Mutating a minibinder against an aphid acetyltransferase

A phenylalanine on a helix of aphid aralkylamine N-acetyltransferase was the landmark of this binding site, its ring surrounded by side chains from an 88-residue minibinder. A script made mutations in that binder one at a time, each on the current lead, meaning the best design up to that point. All structures and changes in binding came from computation, with nothing measured.

Target sequence: MTFMAVSQTGDIMGVILNNIMHRDDEEEDEEDDETCNDNLKFKDIVVLLDKIKREANVFAQYKNVNRILEIKIVTVNEAYRGQGVCKALIDKTKEYALEMGCQMIYVECTSHYSAKAVERLGFQCIYSLAYNDYVNEHGEMVFKTQSPHRGAKVFVLPL

Starting binder: QRKSYSSSYSSKTQKDWLELIDLLEELEELFEKAKKTGDFSKKTNKKMENVIKEIEEVMEKIDKSNGGKGKVKIIAFEYVELYFVLNQ

Folding the sequences together gives this model.
Amino acid sequence: MTFMAVSQTGDIMGVILNNIMHRDDEEEDEEDDETCNDNLKFKDIVVLLDKIKREANVFAQYKNVNRILEIKIVTVNEAYRGQGVCKALIDKTKEYALEMGCQMIYVECTSHYSAKAVERLGFQCIYSLAYNDYVNEHGEMVFKTQSPHRGAKVFVLPL
Amino acid sequence: QRKSYSSSYSSKTQKDWLELIDLLEELEELFEKAKKTGDFSKKTNKKMENVIKEIEEVMEKIDKSNGGKGKVKIIAFEYVELYFVLNQ
């Protein structure tokens, strides 16, 4: 499901993409050794986010929750910075989540900025993984991020 | 008619935003498919790279339409955010 924030003049200020997770959804985790190379690391990205989702284990932490709205992507036009576009998109997403019978909103934040954005909106961190602690079999960091990106976090907002 | 007047100047920017949404959805689907199938072949990686290049091009088009007042910032929370964090 996609929502757009539109200005009074009809300009798109930002968009949000979301999906619904069900407790009984199955995760398929098949790996092919013919993998992404060391330049782009698409496989490493997928493996990390799969690990985060499994270890956060939101349905095990919240045994009475069966339907969760997951925020996938938010984009904003910086020309409208300071106008609460991100908050407006998330507020609309809350309305939709309630209409769909979702009991919680879930988001995985892999940057410092996305984590701070949702934290300011009242989301609660339930899982954290420092990039310094995410190493390969040789003890080397899988993701060599720049400051201030220290780790990935999972946030939730009970509805 | 009034809708047409507003749409003629905003419709180019709206068209670019709709293209951006389609490309972001395509990239998300590519990541999910790769996760499901385990397919991280050179062909799959190339397809992801091409979609990302198109996203960057569309973002630049939107930025130019803003007259330099600001940039489109992806505040992505999953696969796409981590990709851009790693390539800064």

In the starting model, that phenylalanine, target Phe42, met binder residues including Phe31, Phe40, Met48 and Tyr83. The binder's first helix lay across target strand residues such as Val15 and Ile73. Its strand formed backbone hydrogen bonds with target Val74 and Val76, and its third helix reached target Ile45, Thr110 and Phe143.

The first mutant carried E28L, and the predicted effect on binding was favorable. In the binder's first helix, Glu28 had formed a salt bridge with target Lys72. Leucine rested against the same lysine instead, while binder Phe77 gained contacts with target Lys72 and Glu108. Lysine has a long hydrocarbon stem beneath its charge, and covering that stem may have been worth more than the ion pair. This mutant became the current lead.

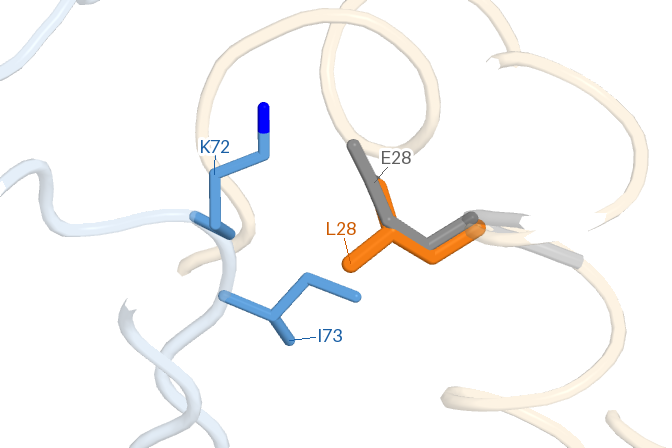
E28L beside target Lys72 and Ile73, with the old side chain in gray, the new one in orange and target residues in blue. The close-ups each come from a single predicted structure, whose polar contacts are dashed; the text follows the consensus of the predictions, so the two can differ.

Against the current lead, Q14H likely tied on predicted binding. Gln14, also in the binder's first helix, had only grazed target Ile12. The histidine ring made fuller contact, but that apparently added little, and the mutation was not kept.

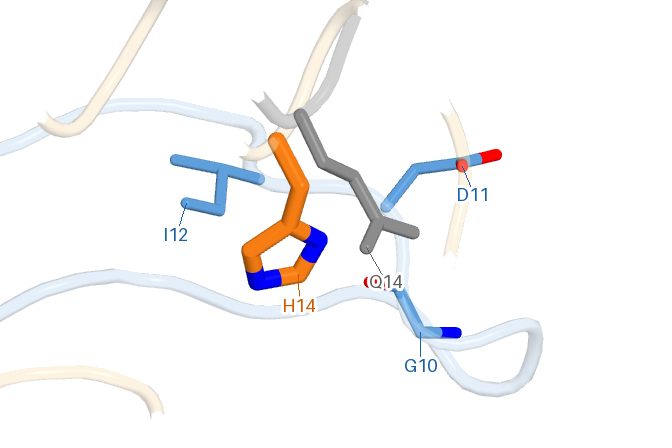
Q14H near target Gly10, Asp11 and Ile12.

Introduced into the binder's strand, K73I was a neutral change for modelled binding. Isoleucine preserved the backbone hydrogen bond with target Val76 but gave up the lysine's contact with target Glu78, and binder Asn66 lost its hydrogen bond to target Asn77. Neither loss seemed costly. The lead retained lysine.

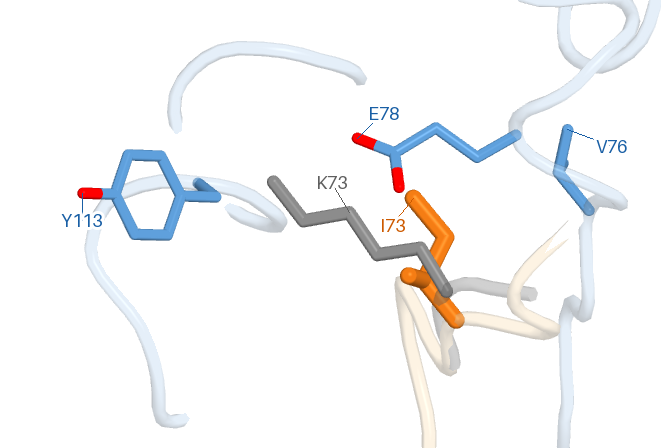
K73I with target Val76, Glu78 and Tyr113.

Relative to the current lead, E49D was predicted to make an equivalent binder. In the second helix, the shorter aspartate still touched target Phe42 and added a salt bridge with target Lys41. Binder Asn87 meanwhile lost its hydrogen bond to that lysine, so one polar contact may simply have replaced another. Glu49 stayed.

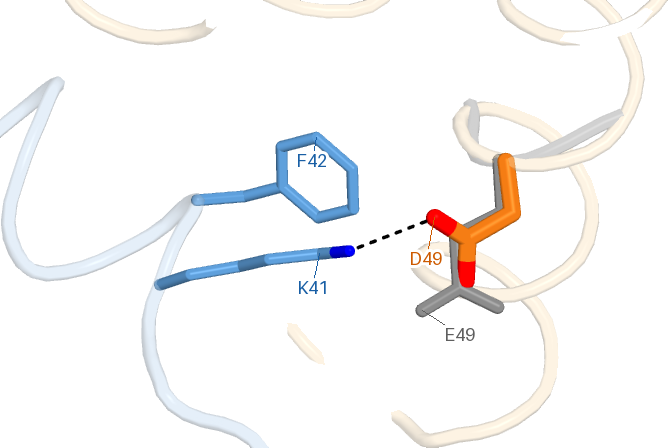
E49D next to target Lys41 and Phe42.

N66Q, further along the binder's second helix, had a neutral influence on computed binding. Glutamine offers the same amide as asparagine on a longer arm, and both hydrogen-bonded to target Asn77. Small shifts in contacts elsewhere brought no net benefit, and the lead was unchanged.

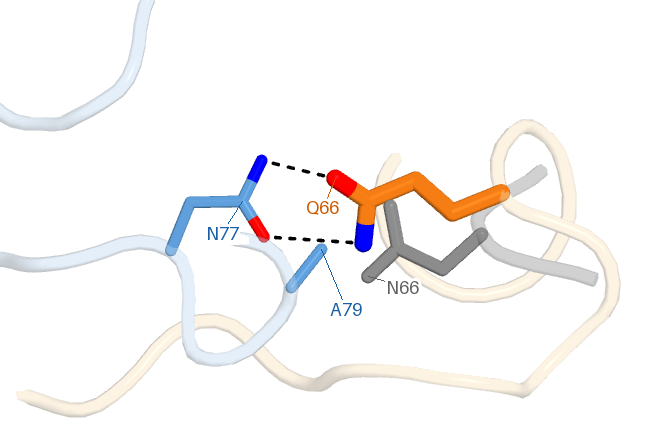
N66Q with target Asn77 and Ala79.

With F31V, affinity for the target was expected to decrease. From the binder's first helix, Phe31 had spanned target Phe42 and Val46, whereas the smaller valine reached only Phe42. Binder Glu49 and Ile52 also lost touch with Phe42, and new contacts elsewhere, including one from binder Ala34, did not compensate. The large ring probably filled out this hydrophobic cluster and held its neighbors in place. Phe31 was retained.

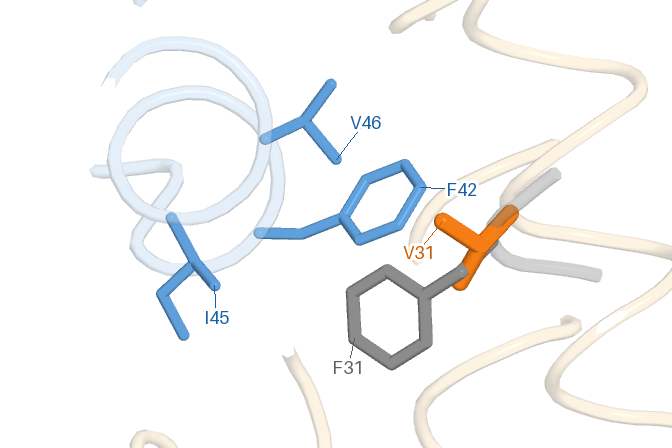
F31V facing target Phe42, Ile45 and Val46.

The calculated effect of Y9L on binding was essentially nil. Tyr9, in a binder loop, had brushed target Asp11, and leucine settled against target Val6 instead. The nonpolar pairing was chemically reasonable, but perhaps a loop held it too loosely to matter. The mutation was dropped.

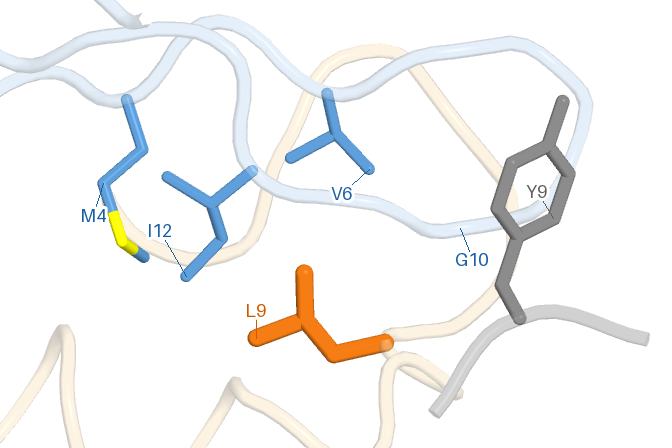
Y9L with target Met4, Val6, Gly10 and Ile12, the old binder superimposed on the new pose.

G38W likely drew level with the current lead on modelled binding. Gly38, in the loop after the binder's first helix, had made only glancing contact with target Glu31. Tryptophan reached target Asp32, Lys43 and Val47. The added contacts did not explain the tie, though replacing a flexible glycine can strain a loop. Glycine stayed.

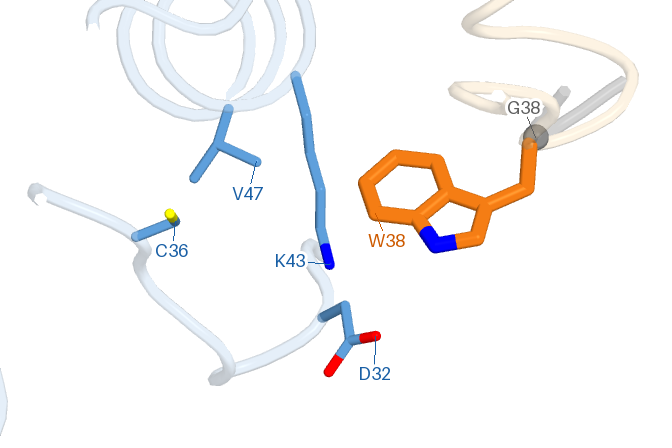
G38W among target Asp32, Cys36, Lys43 and Val47.

Placed in the binder's strand, K73L was predicted to be neutral for binding. Like lysine, leucine bonded through its backbone to target Val76 and leaned on target Glu78, although binder Ile74 and Val80 lost contacts with target Thr75 and Ile73, respectively. As with isoleucine, the positive charge appeared dispensable. The lead did not change.

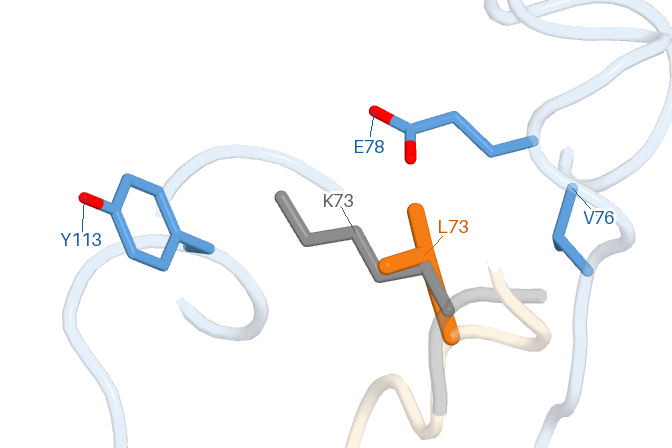
K73L alongside target Val76, Glu78 and Tyr113.

Compared with the current lead, A76V made a better binder in the prediction. Ala76, in the binder's strand, had offered only backbone hydrogen bonding to target Val74. Valine kept that pairing and nestled against target Val74 and Val107, while several surrounding contacts shifted. Its branched side chain suits a strand and probably filled nonpolar space that alanine had left open. A76V joined E28L in the current lead.

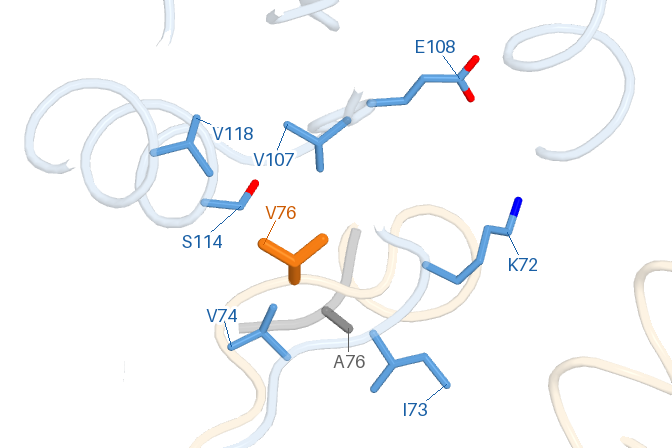
A76V with target residues including Ile73, Val74, Val107 and Val118.

F77W, in the loop just past the binder's strand, neither favored nor disfavored computed binding. Both rings lay against target Ile73, so the larger one found no new partner. Neighboring binder residues picked up contacts without changing the outcome, and Phe77 remained.

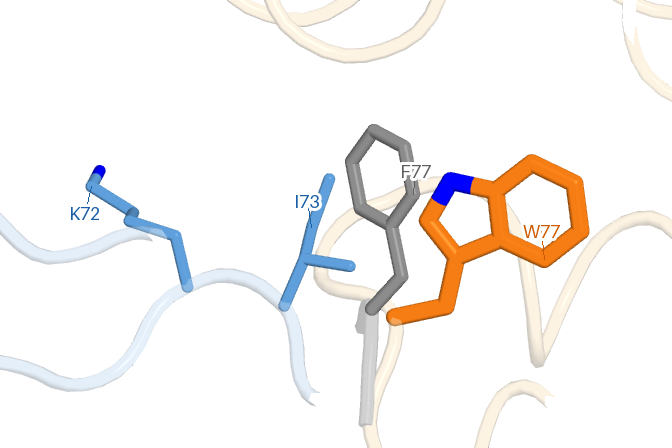
F77W beside target Lys72 and Ile73.

With E78P, predicted affinity rose. Binder Glu78, at the start of the third helix, had formed a salt bridge with target Lys72 but also sat close to the negative charges of target Glu70 and Glu108. Proline shed both the attraction and the repulsion, while preserving contact with target Leu49 and Glu108 and a backbone hydrogen bond to target Thr110. Binder Tyr79 and Leu86 also gained contact with target Ile45. Relief from repulsion was a plausible cause, as was proline's natural fit at the beginning of a helix. E78P was carried forward with E28L and A76V.

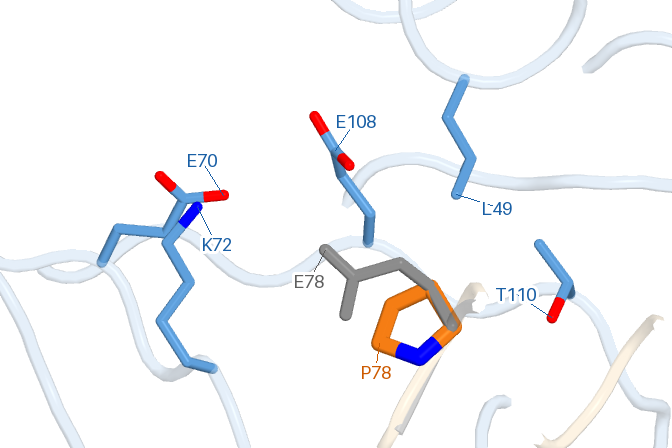
E78P amid target Leu49, Glu70, Lys72, Glu108 and Thr110.

For K73R, the modelled effect on binding was negligible. Arginine maintained the binder strand's backbone bond to target Val76 and added a salt bridge to the existing contact with target Glu78. Lysine, isoleucine, leucine and arginine had now fared alike, suggesting that this position worked mainly through its backbone. The mutation was set aside.

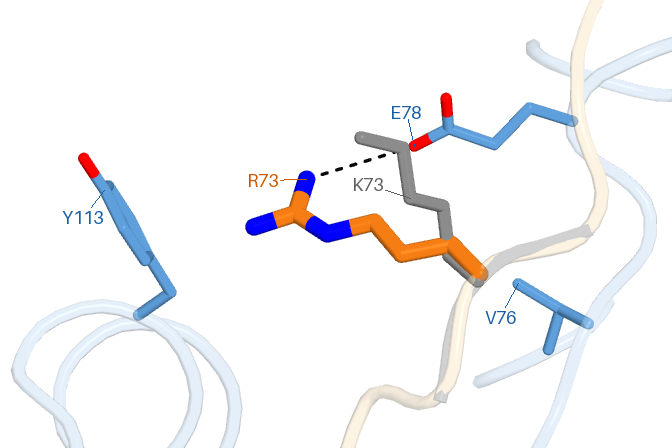
K73R near target Val76, Glu78 and Tyr113.

Against the current lead, P78R likely lost on predicted binding. At the head of the binder's third helix, arginine formed salt bridges with target Glu70 and Glu108, which proline could not, but it also came near the positive target Lys53 and Lys72. Binder Leu86 lost contact with target Ile45. This mirrored the glutamate: in a patch of mixed charges, either sign met repulsion, which may explain why neutral, rigid proline outdid both. Pro78 stayed.

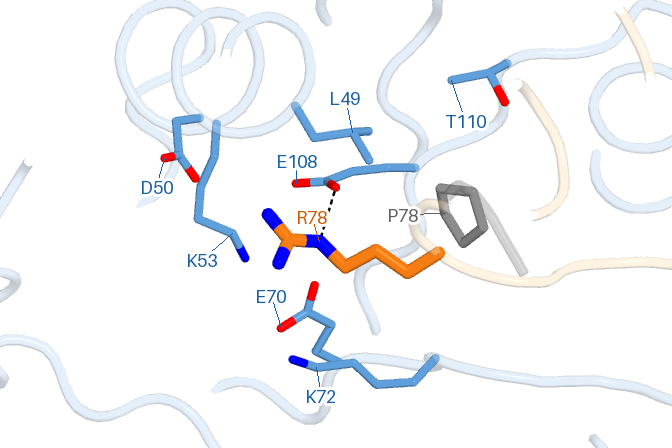
P78R with target residues including Leu49, Lys53, Glu70, Lys72 and Glu108.

Introduced at the end of the binder's first helix, T37Y was a neutral change for computed binding. Threonine had no consistent partner on the target, and tyrosine only skimmed target Asp32. The position seemed too peripheral to matter, and the mutation was not adopted.

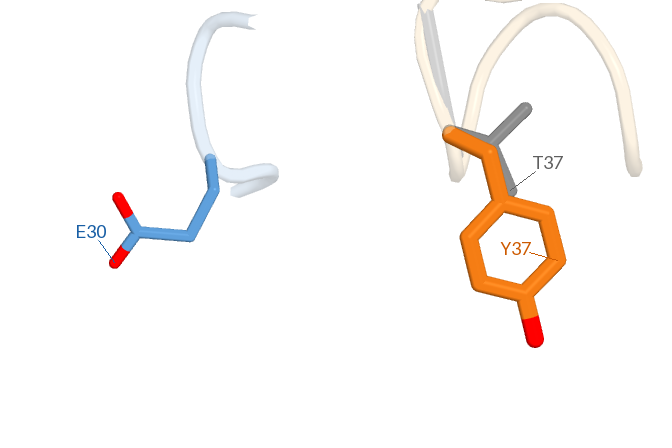
T37Y with target Glu30.

R2S yielded a binder predicted to match the current lead. Arg2, in the binder's opening loop, had rested on target Met4, while serine made no lasting contact. Binder Val85 also parted from target His149. These contacts apparently contributed little, and the lead stood.

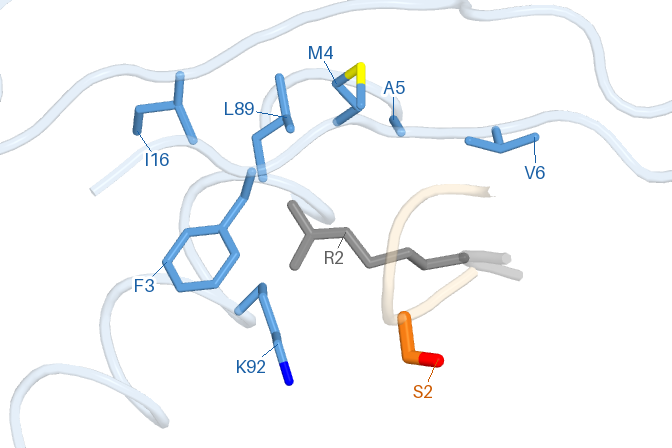
R2S with target residues including Phe3, Met4, Val6 and Ile16.

E81L, within the binder's third helix, had no clear influence on modelled binding. Glutamate had hydrogen-bonded to target Ser111 and Ser114, which leucine scarcely reached. A new hydrogen bond from the backbone of binder Ile75 to target Ser114, and contact between binder Tyr83 and target Ile45, may have offset the loss. Glu81 was kept.

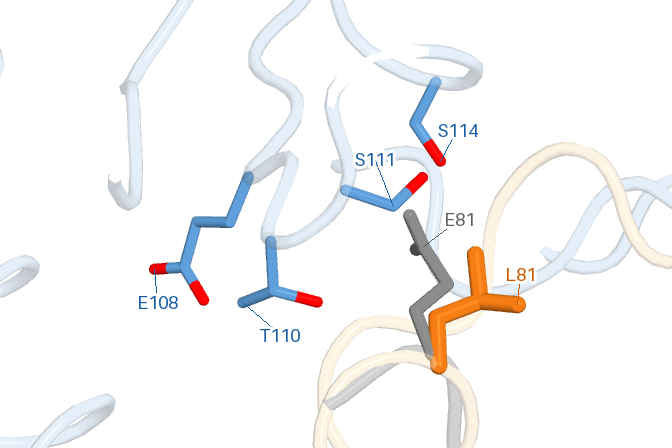
E81L near target Glu108, Thr110, Ser111 and Ser114.

The best design overall combined E28L, A76V and E78P. It was predicted to bind far better than the starting binder, and its interface was modelled with confidence.

Final binder: QRKSYSSSYSSKTQKDWLELIDLLEELLELFEKAKKTGDFSKKTNKKMENVIKEIEEVMEKIDKSNGGKGKVKIIVFPYVELYFVLNQ

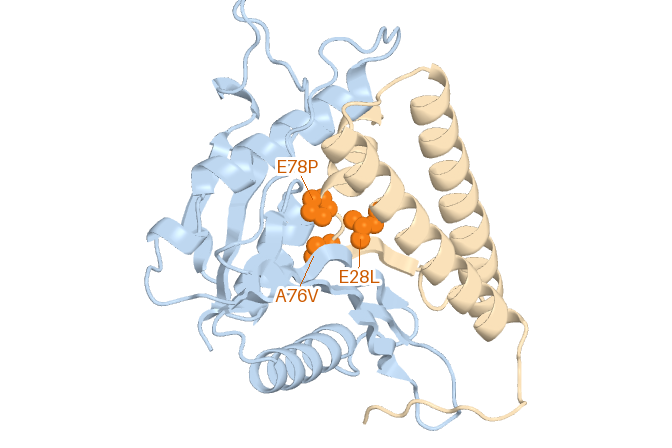
The whole final complex, with the target in pale blue, the binder in pale orange and the side chains that differ from the start as orange spheres.

Taken together, the predictions favored a binder that enclosed target Phe42 and Val46 in hydrophobic side chains, with a large ring at binder position 31. The best design also paired its strand with target Val74 and Val76 and covered target Ile45 with binder Tyr79, Leu82 and Leu86, though those helix residues were never varied. On that framework, the predictions preferred leucine at binder position 28 against target Lys72, valine at 76 against target Val74 and Val107, and uncharged proline at 78 where the target's acids and lysines met.

The choices to avoid, by the same predictions, were a small side chain at binder position 31 and a charge of either sign at 78. Binder position 73 accepted charged and nonpolar residues alike, and extra contacts from the outer loops brought no expected gain. Added salt bridges were no guarantee either: the models favored close nonpolar packing in the heart of the site, with like charges kept apart.